Scientist: The target is the LysR family transcriptional regulator substrate-binding protein from Ruminococcus gnavus.

Target sequence: MYTANADQIRQRMDEGLSDIGLLLEPSDIEQYEYIRMPVTEKWAAIVPSCVPLAKRNSVTAEELAKVPVIMPSRKKVHAEVANWFGKHYEHLNIAAVSNLSTNSALLVEAGLGYALTTEGALPFLKESRIRMIPLSPELTATSVLAWKRQLPFSSATEHFLEFFRKKVEDQ

Starting minibinder: SEVEGRLLISENGELVFRSLSGEDVVFRDISDEEMEIRPIDENHPRSLVIRLTDAESGQTYVAILPIAQ

Predicted complex (target, then binder):
Amino acid sequence: MYTANADQIRQRMDEGLSDIGLLLEPSDIEQYEYIRMPVTEKWAAIVPSCVPLAKRNSVTAEELAKVPVIMPSRKKVHAEVANWFGKHYEHLNIAAVSNLSTNSALLVEAGLGYALTTEGALPFLKESRIRMIPLSPELTATSVLAWKRQLPFSSATEHFLEFFRKKVEDQ
Amino acid sequence: SEVEGRLLISENGELVFRSLSGEDVVFRDISDEEMEIRPIDENHPRSLVIRLTDAESGQTYVAILPIAQ
């Protein structure tokens, strides 16, 4: 399974390799072409399945401020989550920062703390040892399919991007 | 069987699939029937599975796009 954070994907684009990547906003995409996804991402907490919080329908900033947390490392994304914590951020026990959601899930499984991630970042999460619990109040973000501006495109590339655009519009 | 990898656009504007083993496939032409884009499942509509089928070989190439944060 291939995983990468938005910084790694953008670095590959800048190095002349042009991944087609699905990136969480905010992200520095001024140098790229993109299609914005119509459906918003939702932030969530990944918790050990054995804790009482795992049985909850949602979790608050106050509740997470009482436990060790694993924060996203990318600066703009970290700031969005910090703003959601509000006054509780100042006193958070930040046990780790992580730039890969799959690594965050492993740290939760190992008992390091509770991770903040988006639902779309862990599509293969098996909820046997860890659970994904929505945030309350809800924190959302948008995402983009992005690629480096490299002209001219082949007909196959143009067909793919147009096909993708149509599929996105039909949602 | 399906080959897993990622999608690239080459410096010449070509649609390229790079397998997990590092092998590249260039799509010179592709039609709507040879492409499938769908959510991973109904509970995760924001993460995508992209399938491209090579018409000549019949081989299917799969890119799974979680949202990178």

Colleague: The complex structures, and the binding effects judged from them, are computed rather than measured.

Scientist: How does the binder variant p.Glu14Asp/p.Leu15Ala fare against the target, compared with the starting template?

Colleague: It is predicted to fare worse. Binder Leu15, on the second strand, rests against the target's helical Ala156, Thr157 and Phe160, and its backbone hydrogen-bonds to Thr157. Alanine keeps only Phe160. Position 14 hardly reaches the target either way, so lost hydrophobic bulk is the likelier cause.

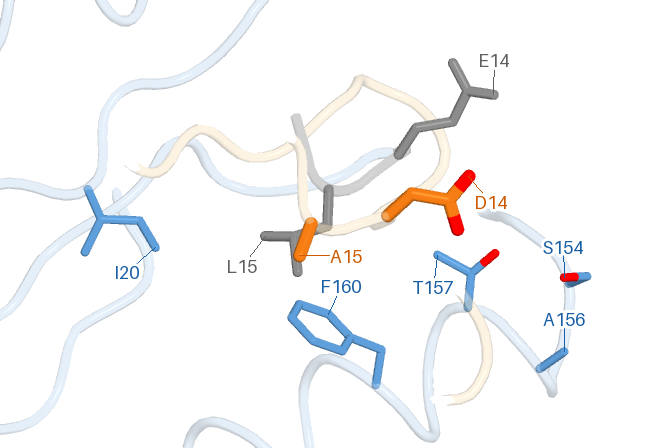
Mutations p.Glu14Asp/p.Leu15Ala near target Thr157 and Phe160, with old side chains gray, new ones orange and target residues blue. Dashes in these pictures mark polar contacts in a single prediction; the text goes by what most predictions agree on, which may be fewer bonds.

Scientist: Would p.Ile40Trp/p.Ile64Thr be a step backward for this binder?

Colleague: No, the prediction is more like standing still. The binder's loop residue Ile40 lies against target Pro123 and Phe124, whereas tryptophan finds no stable contact. Binder Thr64 still meets Phe124, as isoleucine does. This patch seems tolerant, and the template stays.

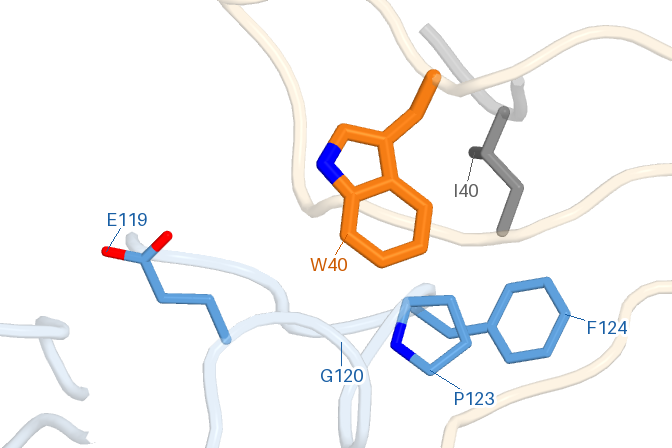
Mutation p.Ile40Trp with target Pro123 and Phe124.

Scientist: Does p.Arg6Tyr/p.Met35Tyr weaken or strengthen the association?

Colleague: Neither, in the model. Binder Arg6 gives up a salt bridge to target Asp19 but also escapes the like charge of target Arg12. Binder Tyr35 trades methionine's contacts with target His159 and Phe160 for Met37, Phe164 and Lys167, keeping Phe163. The pose shifts, and gains may offset losses.

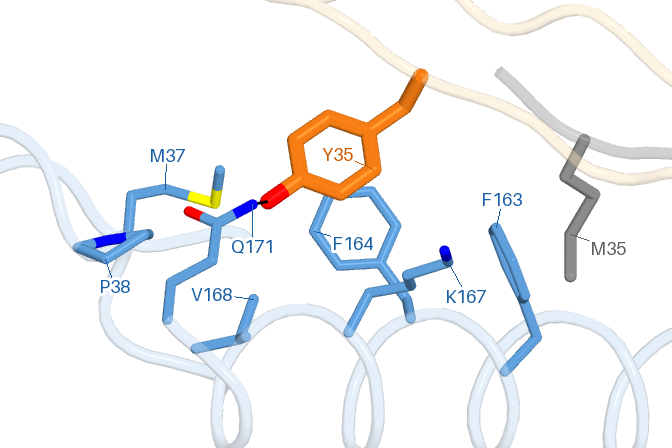
Mutation p.Met35Tyr near target Phe163, Phe164 and Lys167, with the old binder laid onto the new pose.

Scientist: How does p.Arg6Ile/p.Ile67Val compare with the template?

Colleague: It is expected to fare about equally. The salt bridge to target Asp19 again seems dispensable. In the binder's tail, Val67 loses target Ser143 but retains Leu22, Leu24, Glu41 and the backbone hydrogen bond to Gly120. A smaller branched side chain apparently does much the same job.

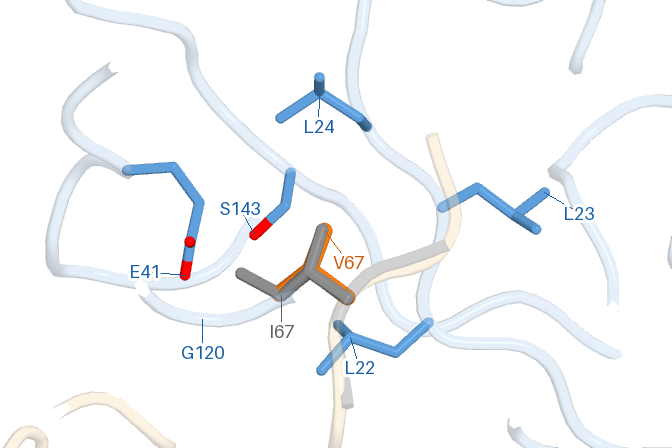
Mutation p.Ile67Val with target Leu22, Leu24 and Glu41.

Scientist: Would p.Leu48Ala/p.Leu65Trp set the binder back?

Colleague: Yes, predicted binding worsens greatly. Both binder leucines sit on strands and touch target Leu22, with Leu48 also reaching Phe164. Ala48 loses both partners. Trp65 adds target Ile20 and Leu145, but binder Leu7 loses its backbone pairing with Ile20. A cavity, crowding or both could be responsible.

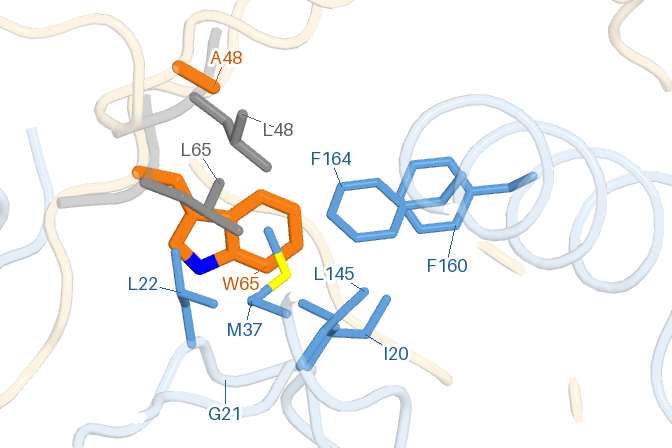
Mutations p.Leu48Ala/p.Leu65Trp among target Ile20, Leu22, Leu145 and Phe164.

Scientist: Does p.Ile9Lys/p.Glu14Met weaken or strengthen the association?

Colleague: It weakens it sharply in the prediction. Binder Ile9, on the first strand, nestles among target Ile20, Trp147, Phe153 and Thr157. Lysine loses Ile20 and gains a hydrogen bond to target Gln150, which probably cannot repay putting a charge in such hydrophobic surroundings. Position 14 remains peripheral.

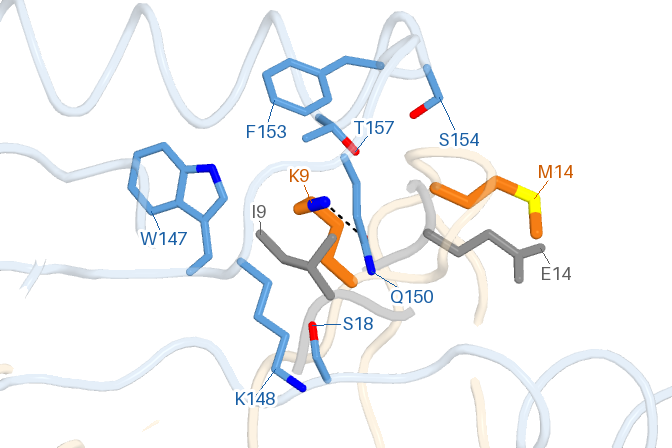
Mutations p.Ile9Lys/p.Glu14Met near target Trp147, Gln150 and Phe153.

Scientist: How does p.Ile9His/p.Ile67Tyr fare against the template?

Colleague: Worse, as modelled. Binder His9 keeps target Ile20 but leaves Trp147, Phe153 and Thr157, suggesting a polar ring suits that pocket poorly. Binder Tyr67 hydrogen-bonds to target Glu41 but loses the backbone bond to Gly120. Either mutation could contribute.

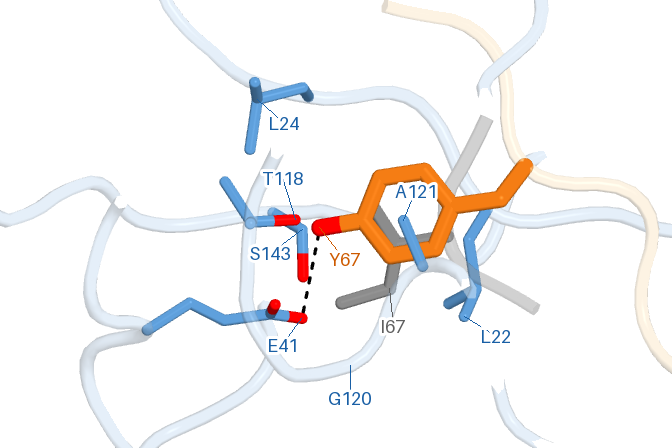
Mutation p.Ile67Tyr with target Leu22, Leu24, Glu41 and Gly120.

Scientist: Would p.Arg28Gly/p.Leu65Tyr be a step backward?

Colleague: Yes, a large one in the prediction, with no reliable placement of the binder and thus no new contacts to interpret. Binder Arg28 only grazes the target, though glycine might loosen its loop. This is another poor result with an aromatic replacing binder Leu65, so space beside target Leu22 may be limited.

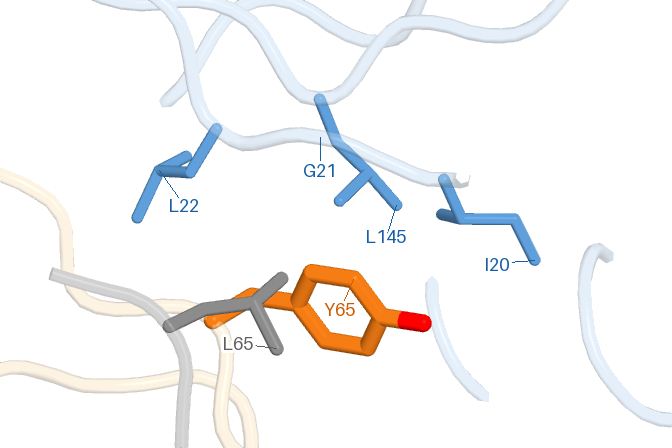
Mutation p.Leu65Tyr near target Ile20, Leu22 and Leu145, with the variant laid onto the earlier design's pose.

Scientist: Does p.Leu20Phe/p.Ile40Glu weaken or strengthen the association?

Colleague: It is predicted to weaken it. Binder Phe20 loses leucine's contact with target Met1. Binder Glu40 leaves target Pro123 and Phe124 to hydrogen-bond with Thr102. Trp40 also gives up that packing, without an overall penalty, so I would suspect the new charge or the mutation at 20.

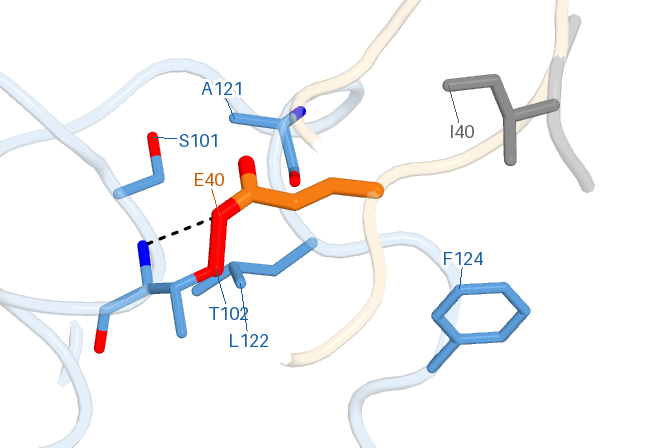
Mutation p.Ile40Glu near target Thr102 and Phe124, with the old binder laid onto the new pose.

Scientist: How does p.Glu4Asp/p.Ile50Leu compare with the template?

Colleague: About equally in the model, although the pose shifts. Binder Asp4 loses only a marginal contact with target Met1. On the fifth strand, binder Leu50 meets target Phe160 as isoleucine does, so either aliphatic shape seems to suit the ring.

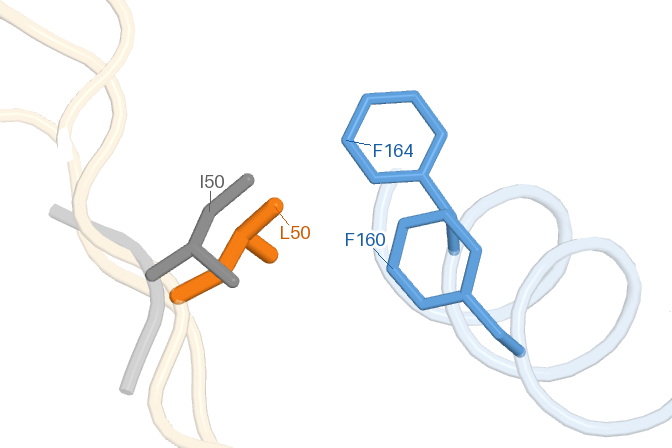
Mutation p.Ile50Leu with target Phe160 and Phe164.

Scientist: Would p.Ile9Val/p.Glu36Asp be a step backward?

Colleague: No, predicted binding holds level. Binder Val9 exchanges target Trp147 for Gln150 while keeping Ile20, Phe153, Thr157 and the backbone bond to Ser18. Unlike lysine or histidine, it preserves the branched, nonpolar character this pocket seems to prefer. Binder position 36 just brushes target Phe163 with either acid.

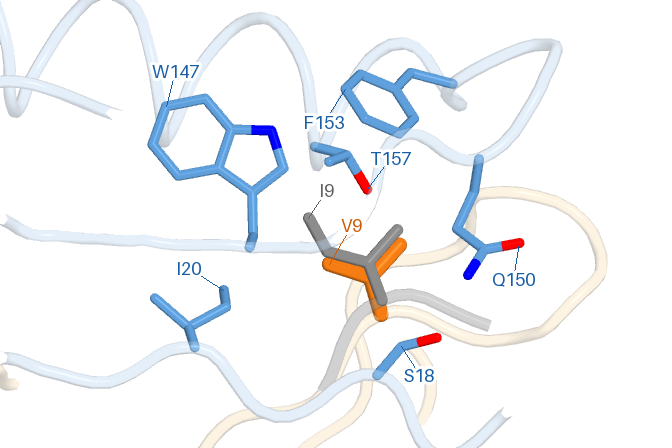
Mutation p.Ile9Val among target Ile20, Trp147, Phe153 and Thr157.

Scientist: Does p.Ile67Val/p.Gln69Lys weaken or strengthen the association?

Colleague: It is expected to do neither. The binder's terminal Gln69 hydrogen-bonds to target Ser101, Thr117 and Thr118. Lysine keeps only Thr118 of these, along with Leu24 packing and a backbone bond to Arg74. Binder Val67 still covers target Leu22 and Leu24. Glutamine's polar network therefore looks replaceable.

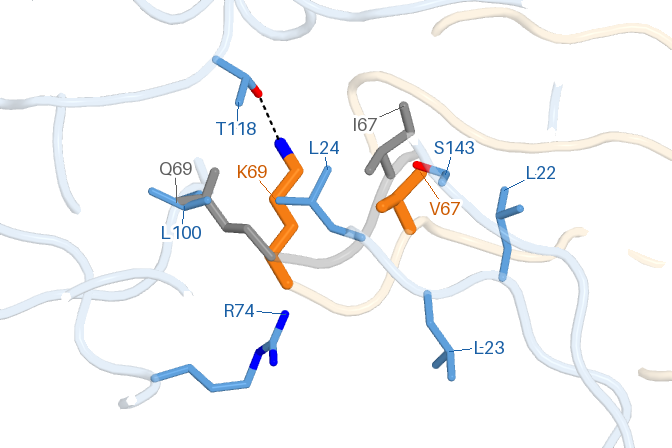
Mutations p.Ile67Val/p.Gln69Lys near target Leu22, Leu24, Arg74 and Thr118.

Scientist: How does p.Glu14Asp/p.Asp29Glu fare?

Colleague: About the same as the template, by prediction. Both swaps preserve charge at the rim, where binder position 14 skims target Ser154 and Thr157, and 29 skims Ala156. Tolerance of Asp14 here points further toward p.Leu15Ala as the cause of the earlier loss.

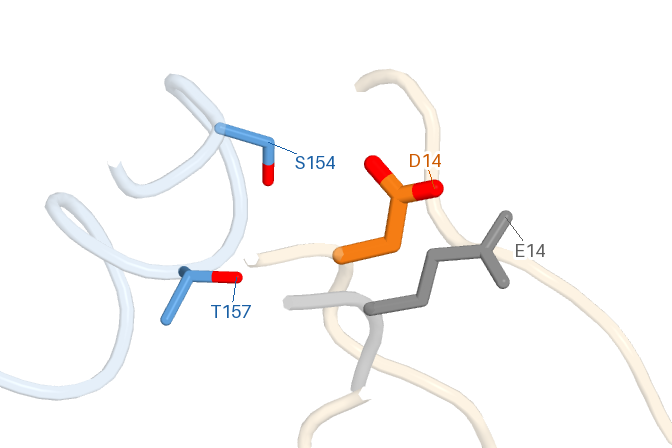
Mutation p.Glu14Asp beside target Ser154 and Thr157.

Scientist: Would p.Ser47Gln/p.Ile64Asp set the binder back?

Colleague: No, the model has it standing still. Binder Ser47 hydrogen-bonds to the backbone of target Gly120; glutamine bonds to that of Glu119 and adds packing against Leu122. Binder Asp64 keeps target Phe124 and adds Pro123. Position 64 accepts even a charge, perhaps because it is partly exposed.

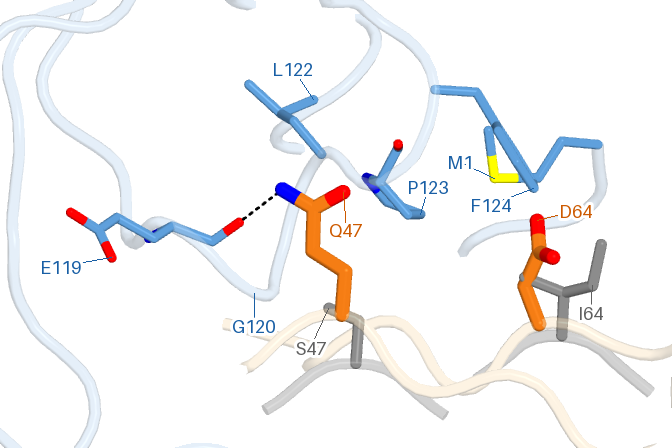
Mutations p.Ser47Gln/p.Ile64Asp along target Glu119, Gly120, Pro123 and Phe124.

Scientist: Does p.Arg28Val/p.Ile40Pro weaken or strengthen the association?

Colleague: It strengthens the predicted association, and this variant becomes the template. The contacts don't readily explain why. Binder Val28 stays marginal, like arginine, and Pro40 keeps target Pro123 but loses Phe124. Binder Glu33 gains target His159 and Phe163, but it does so in worse variants too. Proline may stiffen its loop favorably, though neither mutation is tested alone.

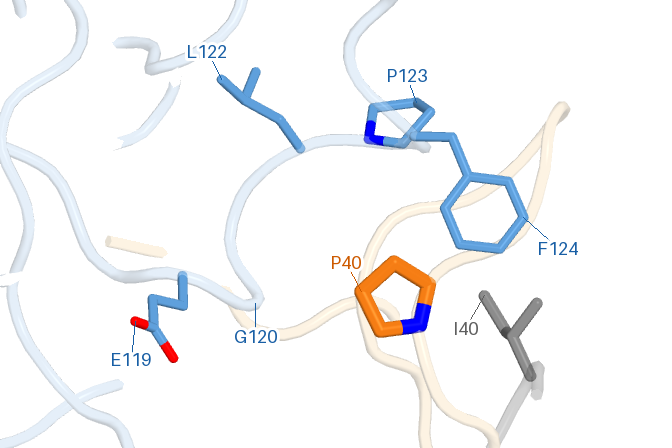
Mutation p.Ile40Pro near target Pro123 and Phe124, with the old binder laid onto the new pose.

Scientist: How does p.Leu8Met/p.Gln69Ile fare against this template?

Colleague: It is predicted to fare better, and both mutations are kept. Binder Met8 touches target Leu17, Ser18 and Asp19, just as leucine does. Binder Ile69 gives up Trp43 and the hydrogen bonds to Ser101 and Thr117 on the target, keeps Leu24 and the backbone bond to Arg74, and settles against Thr118. Nonpolar packing may be worth more here than polar bonds that compete with water, but Met8 could share the credit.

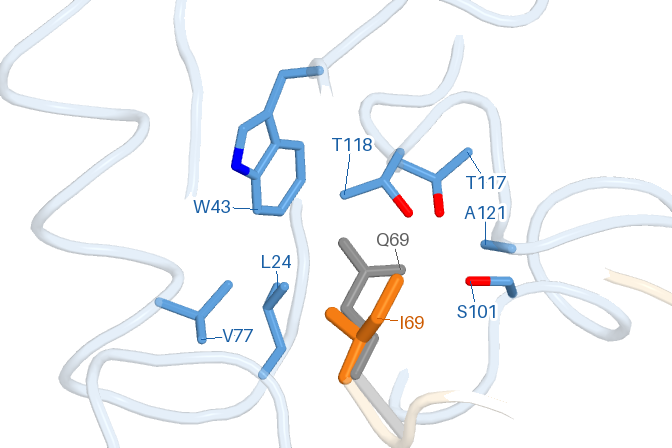
Mutation p.Gln69Ile among target Leu24, Trp43, Ser101, Thr117 and Thr118.

Scientist: Which design is best overall?

Colleague: That one, carrying p.Leu8Met/p.Arg28Val/p.Ile40Pro/p.Gln69Ile. It is predicted to bind far better than the start, with a confidently modelled interface.

Final sequence: SEVEGRLMISENGELVFRSLSGEDVVFVDISDEEMEIRPPDENHPRSLVIRLTDAESGQTYVAILPIAI

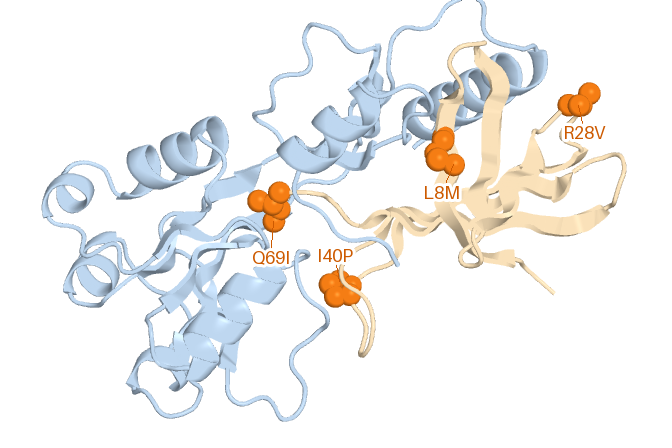
The final complex, with the target pale blue, the binder pale orange and side chains that differ from the start as orange spheres.

Scientist: What does this target want from a binder?

Colleague: The predictions favor aliphatic side chains over its hydrophobic surfaces, held in place by backbone pairing. Binder positions 7 and 9 pair with target Ile20 and Ser18, and 68 with Leu22 and Leu24. Position 9 suits isoleucine or valine. Binder Leu15 and isoleucine or leucine at 50 cover target Phe160, Leu48 meets Phe164, and Leu65 and isoleucine or valine at 67 cover Leu22. The best model adds Met8, Val28, Pro40 and Ile69 to the binder, while its positions 6, 47 and 64 look permissive.

Because mutations come in pairs, the warnings are inferences. The predictions disfavor lysine or histidine at binder position 9, alanine at 15 or 48, and large aromatics at 65, and cast some doubt on glutamate at 40. A new hydrogen bond is not expected to compensate reliably for disturbed hydrophobic packing.